The target was the protein component of ribonuclease P, with this sequence: MRVRSGKHFERAYRQGSRARAEQLLVVAMENGLGTTRLGLSVGKRIWKHAHRRNRVRRVFREAFRLTYQDLPEGVDLILIPASSQLEPDLEQVKRELVMLAHKAHQRLLQKQAESEDPA

The starting binder was this nanobody, numbered sequentially along its chain: QVKLQESGGGLVQPGESLTLSCAVSVRTSIMEMMGWYRQAPGKQREMVASILNTGFTVYLDSVKGRFTVSRDNTKNTVKLQMNSLKPEDTAIYYCNASREIRGEDYHYWGQGTQVTVSS

Predicted complex (target, then binder):
Amino acid sequence: MRVRSGKHFERAYRQGSRARAEQLLVVAMENGLGTTRLGLSVGKRIWKHAHRRNRVRRVFREAFRLTYQDLPEGVDLILIPASSQLEPDLEQVKRELVMLAHKAHQRLLQKQAESEDPA
Amino acid sequence: QVKLQESGGGLVQPGESLTLSCAVSVRTSIMEMMGWYRQAPGKQREMVASILNTGFTVYLDSVKGRFTVSRDNTKNTVKLQMNSLKPEDTAIYYCNASREIRGEDYHYWGQGTQVTVSS
């Protein structure tokens, strides 16, 4: 039985660091890899209309693809719509993604540096 | 309460320059992200330029190379240098800042300053 994306999001929410702007919420976690990976949290429970859900997913995926070289390395980035009524704009999502990924990653590094049990 | 106050707007001719400044009522070292948005009549507000406390910047494509955002934590200001202004840059420009307190994102906005580039 496969682990569902909801379980991954719940772990990311508890352990990751996040940042929010007008269209996008980004959660960042270290992945121990040499690459940065995309997760999407656009579920049927909140997004009942499939065409709207698919449009949001498509815009978020495209924004990730187009900005990959500007993103922090070695993180998993979970992208979440900032509201259930979002009508995504690709250019705005691209700018928010890059800025929020760096903001969330910086928060993650600060959180690790403040741990009582540092590496 | 955090207050942001813009200054430096005005009426200019195409090709001229303006410097916008935003004074922040608290130490800006606590702000993880600061920057500038603009809203032209009949359009949605858009991110023009943002800067993280690390110095990382993101710009709207149409202003890249013409506008420069900077922050000065000793003077608690964020500035936008606007060169080679065009009529399409006419808008109300808003200062923006954000920080996290105990897991919650707080966003702060100025009242805006008008920039008009005559056609």

All structures and binding outcomes described here are predictions, with no experimental measurement behind them.

## Trial 1: N53->H

The first swap replaced the binder's N53, a CDR2 residue hydrogen-bonded to target Q106, with histidine. The variant was predicted to bind about as tightly as the starting design, which remained the running best. H53 only grazed Q106, suggesting that the hydrogen bond had contributed little.

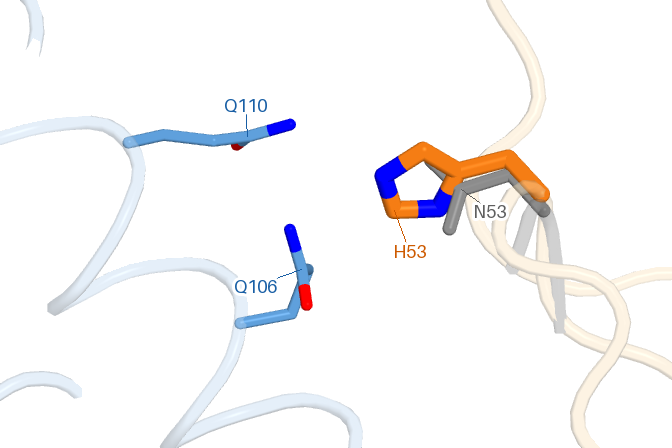
N53->H beside target Q106 and Q110, with the old side chain in gray, the new one in orange and target residues in blue. Each close-up shows one of several predicted models, with close polar atoms joined by dashes; the text follows the consensus of the predictions, so the two can differ.

## Trial 2: S50->I

The binder's S50, in CDR2, lay in marginal contact with target M99. The computed call for S50->I was that binding went down. No reliable pose emerged. Although isoleucine suits methionine chemically, its branched side chain may have needed more room than this position offered.

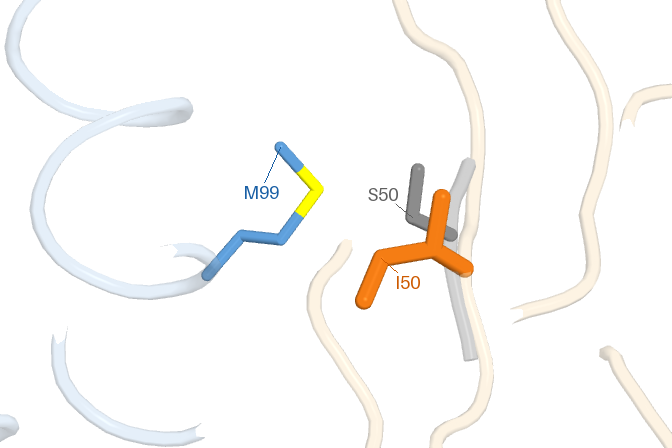
S50->I near target M99.

## Trial 3: D105->L

In CDR3, D105 formed a salt bridge with target R107 and a hydrogen bond to the backbone of target R20. Per the model, binding after D105->L moved downward relative to the running best. The complex could not be placed with confidence. Leucine can make neither polar interaction, which probably cost the loop an anchor.

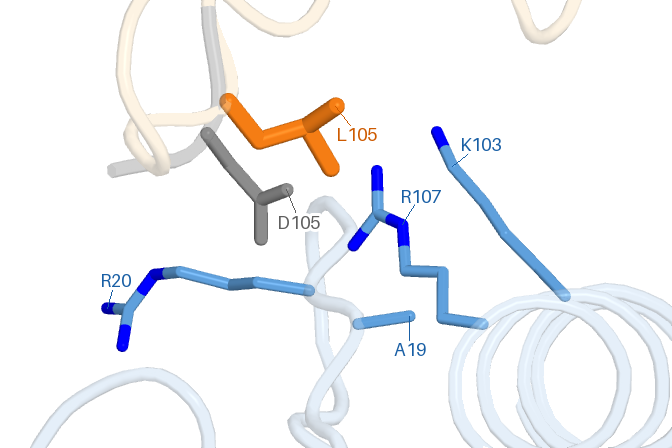
D105->L with target A19, R20, K103 and R107.

## Trial 4: D105->R

The same aspartate, which linked target R20 and R107, was next changed to arginine. This variant was predicted to bind less tightly than the running best. It too lacked a dependable pose. Arginine would bring positive charge to an already basic patch, and both swaps pointed to a need for the carboxylate.

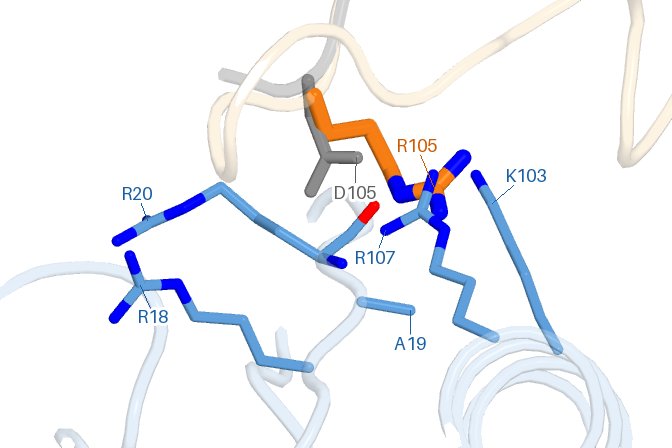
D105->R, laid onto the earlier design's pose, with target R18, A19, R20, K103 and R107.

## Trial 5: T57->I

The binder's T57, in CDR2, had no persistent contact with the target. For T57->I, the prediction was that binding stayed flat, and the swap was not kept. I57 likewise stayed clear of the target. Elsewhere, binder M47 gained a backbone hydrogen bond to target Q92 and binder W109 settled against target E22, without evident benefit.

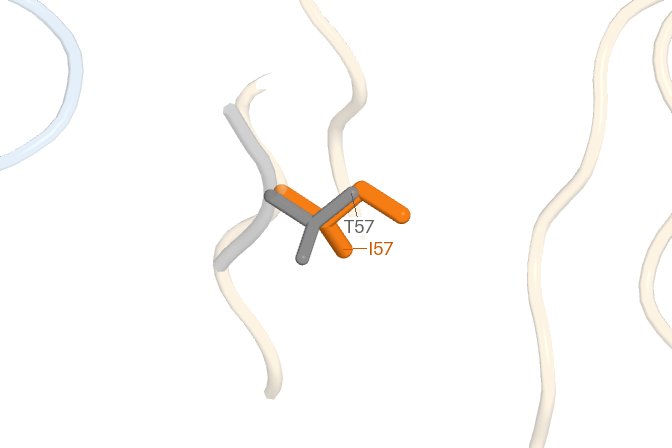
T57->I, with no target residue close enough to be drawn.

## Trial 6: E100->L

E100, in CDR3, rested against target R107. Modelled binding after E100->L moved neither up nor down, so the running best stood. Leucine kept the contact, suggesting that nonpolar packing along the arginine could serve here. Binder M47 gained packing on target R95, while binder D105 lost its hydrogen bond to the target R20 backbone.

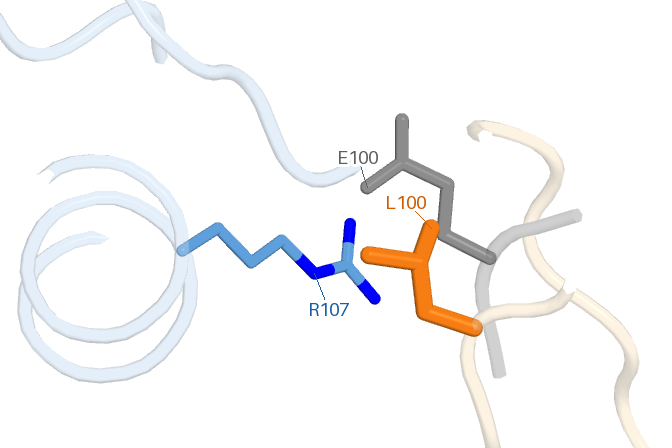
E100->L beside target R107.

## Trial 7: T54->S

The binder's T54, in CDR2, packed against target Q106. The T54->S variant was expected to bind about as tightly as the running best and was not adopted. Lacking the methyl group, serine scarcely reached Q106, so that packing appeared to matter little.

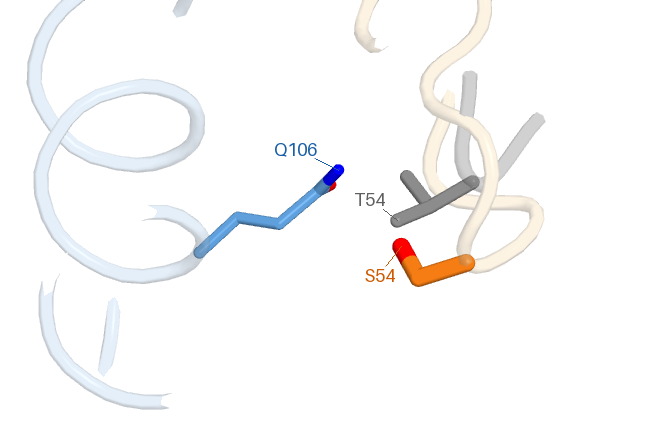
T54->S beside target Q106.

## Trial 8: F56->L

F56, in CDR2, lay against V98 and H102 on the target helix. The computed call for F56->L was that binding went up, and this variant became the running best. Leucine retained H102 and exchanged V98 for M99. In the framework, Y37 and W109 gained packing on target E22, and M47 a backbone hydrogen bond to target Q92. The smaller side chain may have let the binder seat more closely, although two of those gains had also accompanied T57->I without helping.

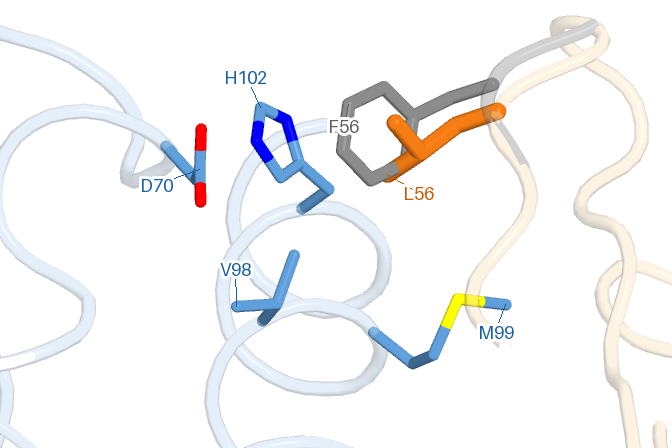
F56->L with target D70, V98, M99 and H102.

## Trial 9: L52->F

In the new running best, L52 of CDR2 packed against target M99 and H102. Per the model, binding after L52->F moved sharply downward. No trustworthy pose was found. Phenylalanine preserves hydrophobicity, so the likely difficulty was fitting a larger, rigid ring against the helix.

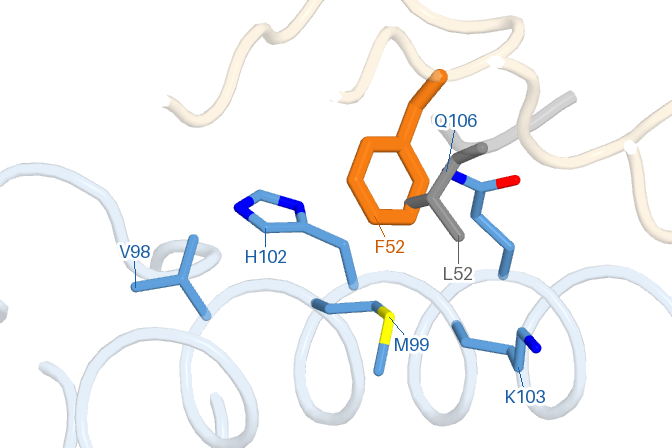
L52->F with target V98, M99, H102, K103 and Q106.

## Trial 10: T54->P

The binder's T54, now only brushing target Q106, was replaced with proline. The variant was predicted to bind less tightly than the running best. Its pose was uncertain. Since serine had been tolerated, the cause was probably proline's restricted backbone and missing amide hydrogen, which could distort the CDR2 turn.

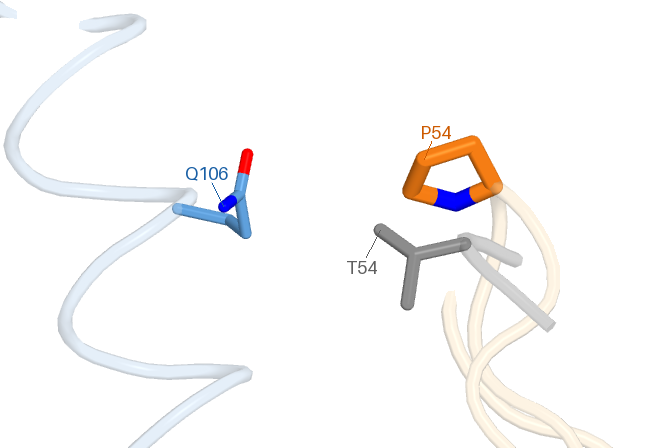
T54->P near target Q106.

## Trial 11: V58->M

V58, in CDR2, sat against target R95, V98 and M99. For V58->M, the prediction was that binding went down. Methionine touched the same residues, but binder M47 lost its backbone hydrogen bond to target Q92, and binder D105 lost a salt bridge with target K103. The longer side chain may have nudged the binder out of position.

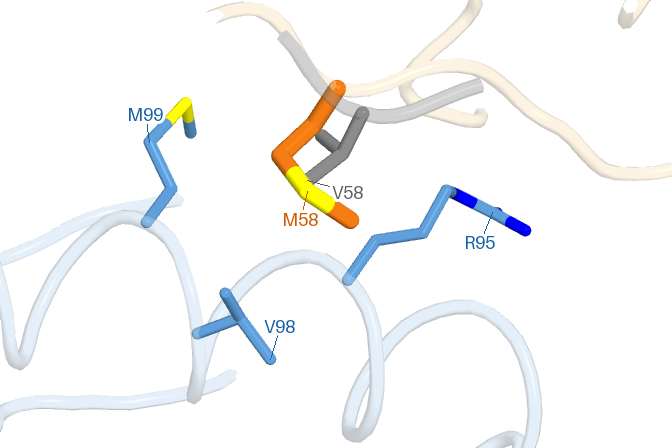
V58->M with target R95, V98 and M99.

## Trial 12: L56->F and Y59->W

This trial combined two CDR2 swaps: L56->F, at a residue packed against target M99 and H102, and Y59->W, at one that just reached target R95. Modelled binding moved downward relative to the running best. F56 returned to V98 and H102, while W59 remained peripheral. Binder Y37 and R45 lost their packing and salt bridge, respectively, with target E22, and the M47 hydrogen bond to target Q92 disappeared. This resembled trial 8 in reverse, although the tryptophan's share could not be separated.

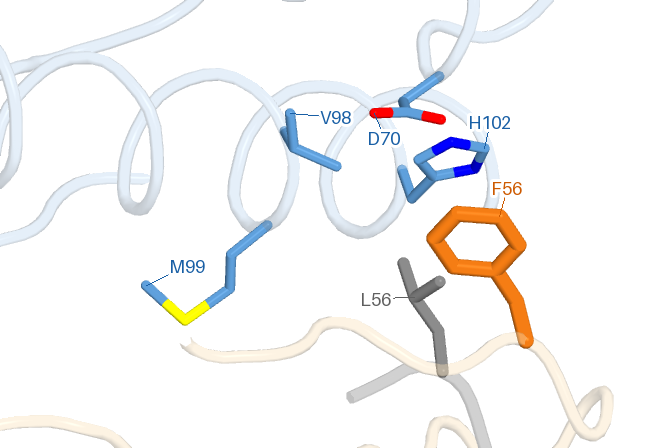
L56->F with target D70, V98, M99 and H102.

## Trial 13: L56->N

The binder's L56, in contact with target M99 and H102, was next exchanged for asparagine. The variant was predicted to bind far less tightly than the running best. It yielded no reliable pose. Asparagine approaches leucine in size but places a polar amide close to the backbone, probably where the helix required a nonpolar surface.

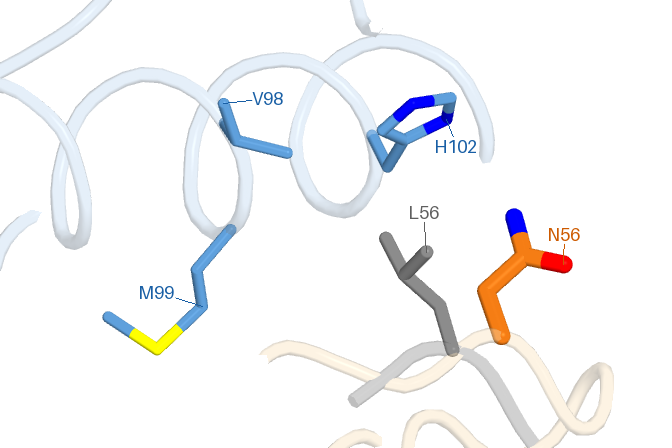
L56->N with target V98, M99 and H102.

## Trial 14: S98->I

S98, in CDR3, formed a hydrogen bond with target K103. The computed call for S98->I was that binding fell steeply. The binder could not be positioned with confidence. Isoleucine presumably deprived the lysine's charged tip of a partner while crowding it with nonpolar bulk.

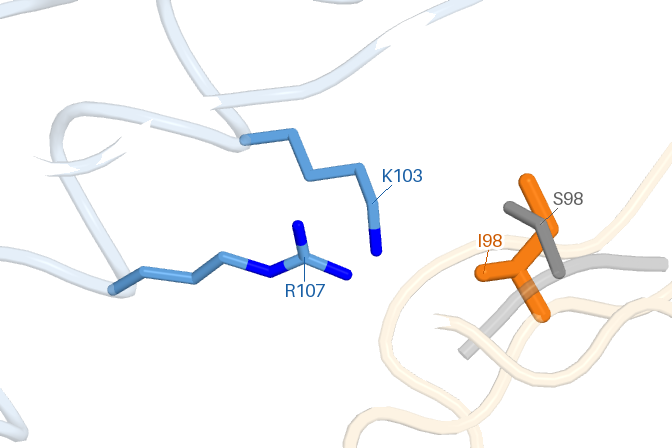
S98->I with target K103 and R107.

## Trial 15: I51->D and L52->N

Two adjacent CDR2 residues changed together: I51, which grazed target M99, became aspartate, and L52, which lay against target M99 and H102, became asparagine. Per the model, binding moved far below that of the running best. No convincing pose remained. The asparagine may have spoiled hydrophobic packing, and the aspartate may have disturbed the binder's fold, as this position usually faces the core. Neither swap was tested alone.

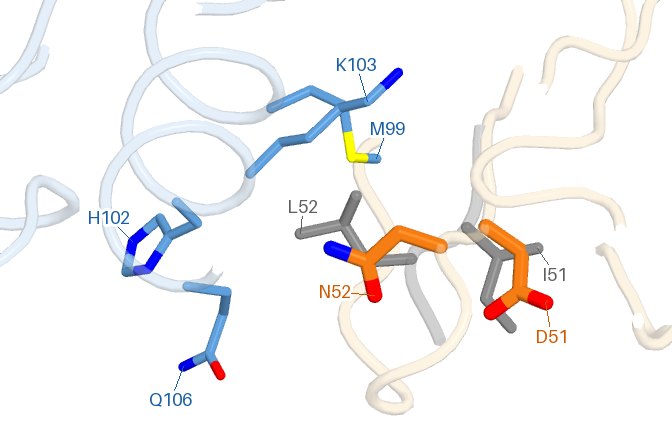
L52->N and I51->D with target M99, H102, K103 and Q106.

## Trial 16: N53->H

N53->H was tried again, now in the design carrying L56, where the asparagine still hydrogen-bonded to target Q106. The variant was predicted to bind more tightly than the running best and took its place. H53 made no lasting contact with the target, so the contacts did not explain the gain. The contrast with trial 1 suggested that a swap's effect can depend on the surrounding sequence.

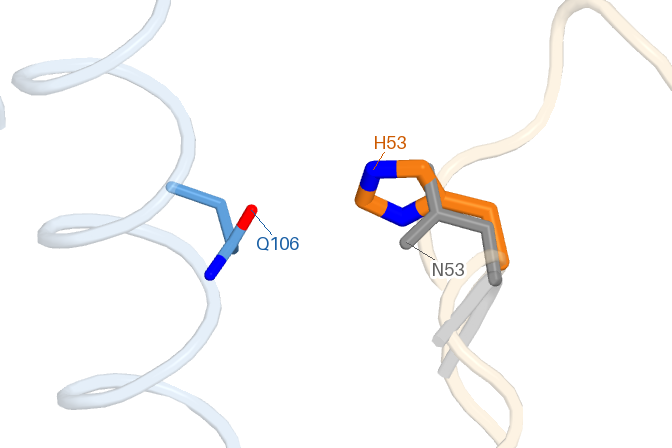
N53->H near target Q106.

## Trial 17: S98->D and Y106->E

Two CDR3 swaps were made together: S98->D, at the serine hydrogen-bonded to target K103, and Y106->E, at a residue with no stable target contact. The prediction was that binding went up, and both were carried into the new running best. D98 formed a salt bridge with K103, while E106 remained out of contact. The bridge was a plausible cause, but E106 also added negative charge near a basic surface, and neither swap could be credited alone.

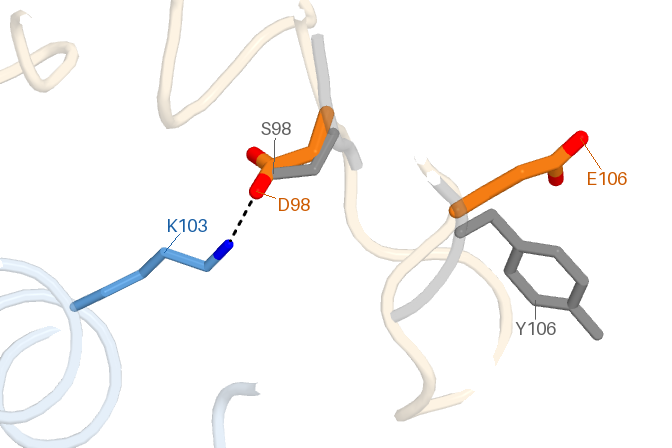
S98->D and Y106->E with target K103.

## Trial 18: L52->S

The binder's L52 now packed against target M99, H102 and K103. Modelled binding after L52->S moved steeply downward relative to the running best. Serine held no steady contact with the target. Binder T54 lost its packing on target Q106, and binder L56 its packing on target M99. Binder M47 gained contact with M99 but lost its hydrogen bond to target Q92. Together with the phenylalanine result, this implied that leucine filled a closely fitted site and supported neighbouring contacts.

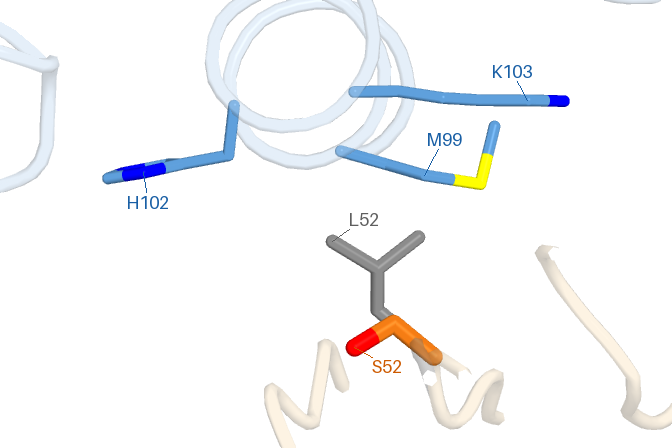
L52->S with target M99, H102 and K103.

## Trial 19: L56->K

The binder's L56, still against target M99 and H102, was changed to lysine. The variant was predicted to bind about as tightly as the running best, and leucine was retained. K56 kept the H102 contact but not that with M99. Unlike asparagine, lysine has a long aliphatic stem, which could plausibly pack while holding its charge away from the helix.

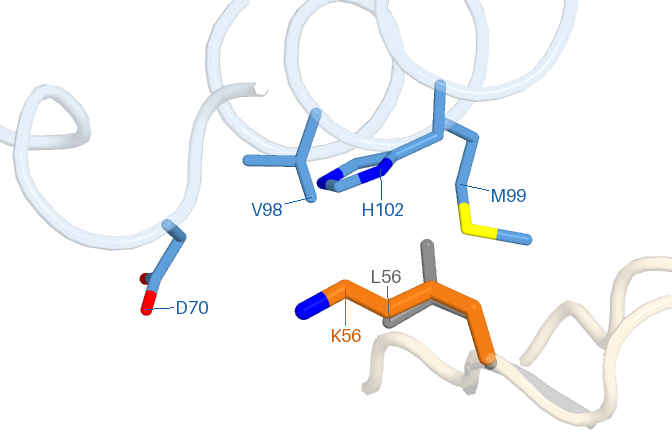
L56->K with target D70, V98, M99 and H102.

## The overall best design

The best design came from trial 17 and carried N53->H, F56->L, S98->D and Y106->E. It was predicted to bind far better than the starting nanobody, with moderate confidence in the modelled interface.

Its sequence was: QVKLQESGGGLVQPGESLTLSCAVSVRTSIMEMMGWYRQAPGKQREMVASILHTGLTVYLDSVKGRFTVSRDNTKNTVKLQMNSLKPEDTAIYYCNADREIRGEDEHYWGQGTQVTVSS

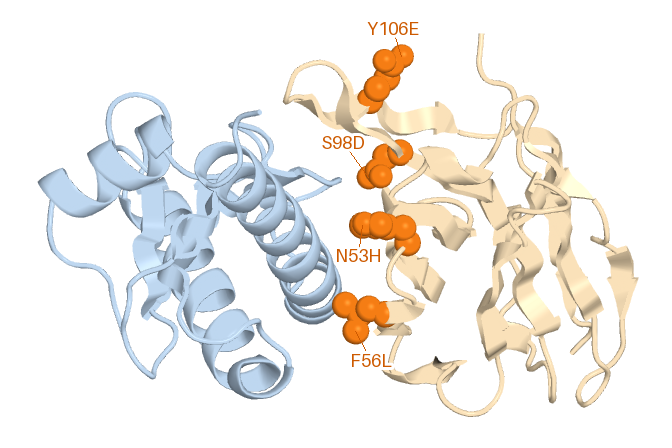
The final complex, with the target in pale blue, the binder in pale orange and side chains that differ from the start as orange spheres.

## What the predictions favored

The modelled interface centred on the target helix from E91 to R107. Against its V98, M99 and H102, the predictions favored closely fitted aliphatic side chains in CDR2: leucine at binder positions 52 and 56, and valine at 58, with a small serine alongside at 50. Position 52 tolerated neither phenylalanine nor serine, whereas 56 accepted lysine but not asparagine.

At the basic end of the helix, the predictions favored acidic partners in CDR3. Binder D105 bridged target K103 and R107 and hydrogen-bonded to the R20 backbone, while D98, introduced together with E106, paired with K103. Binder E32 and E100 also formed salt bridges with R107, although leucine had been tolerated at 100. Framework residues Y37, R45 and W109 met target E22, and M47 met Q92, R95 and E96, but these binder positions were never varied.

The changes to avoid, on these predictions, were added bulk at binder positions 50, 52 and 58, short polar side chains at 52 and 56, proline at 54, a bulky hydrophobic residue at 98, and loss of the negative charge at 105.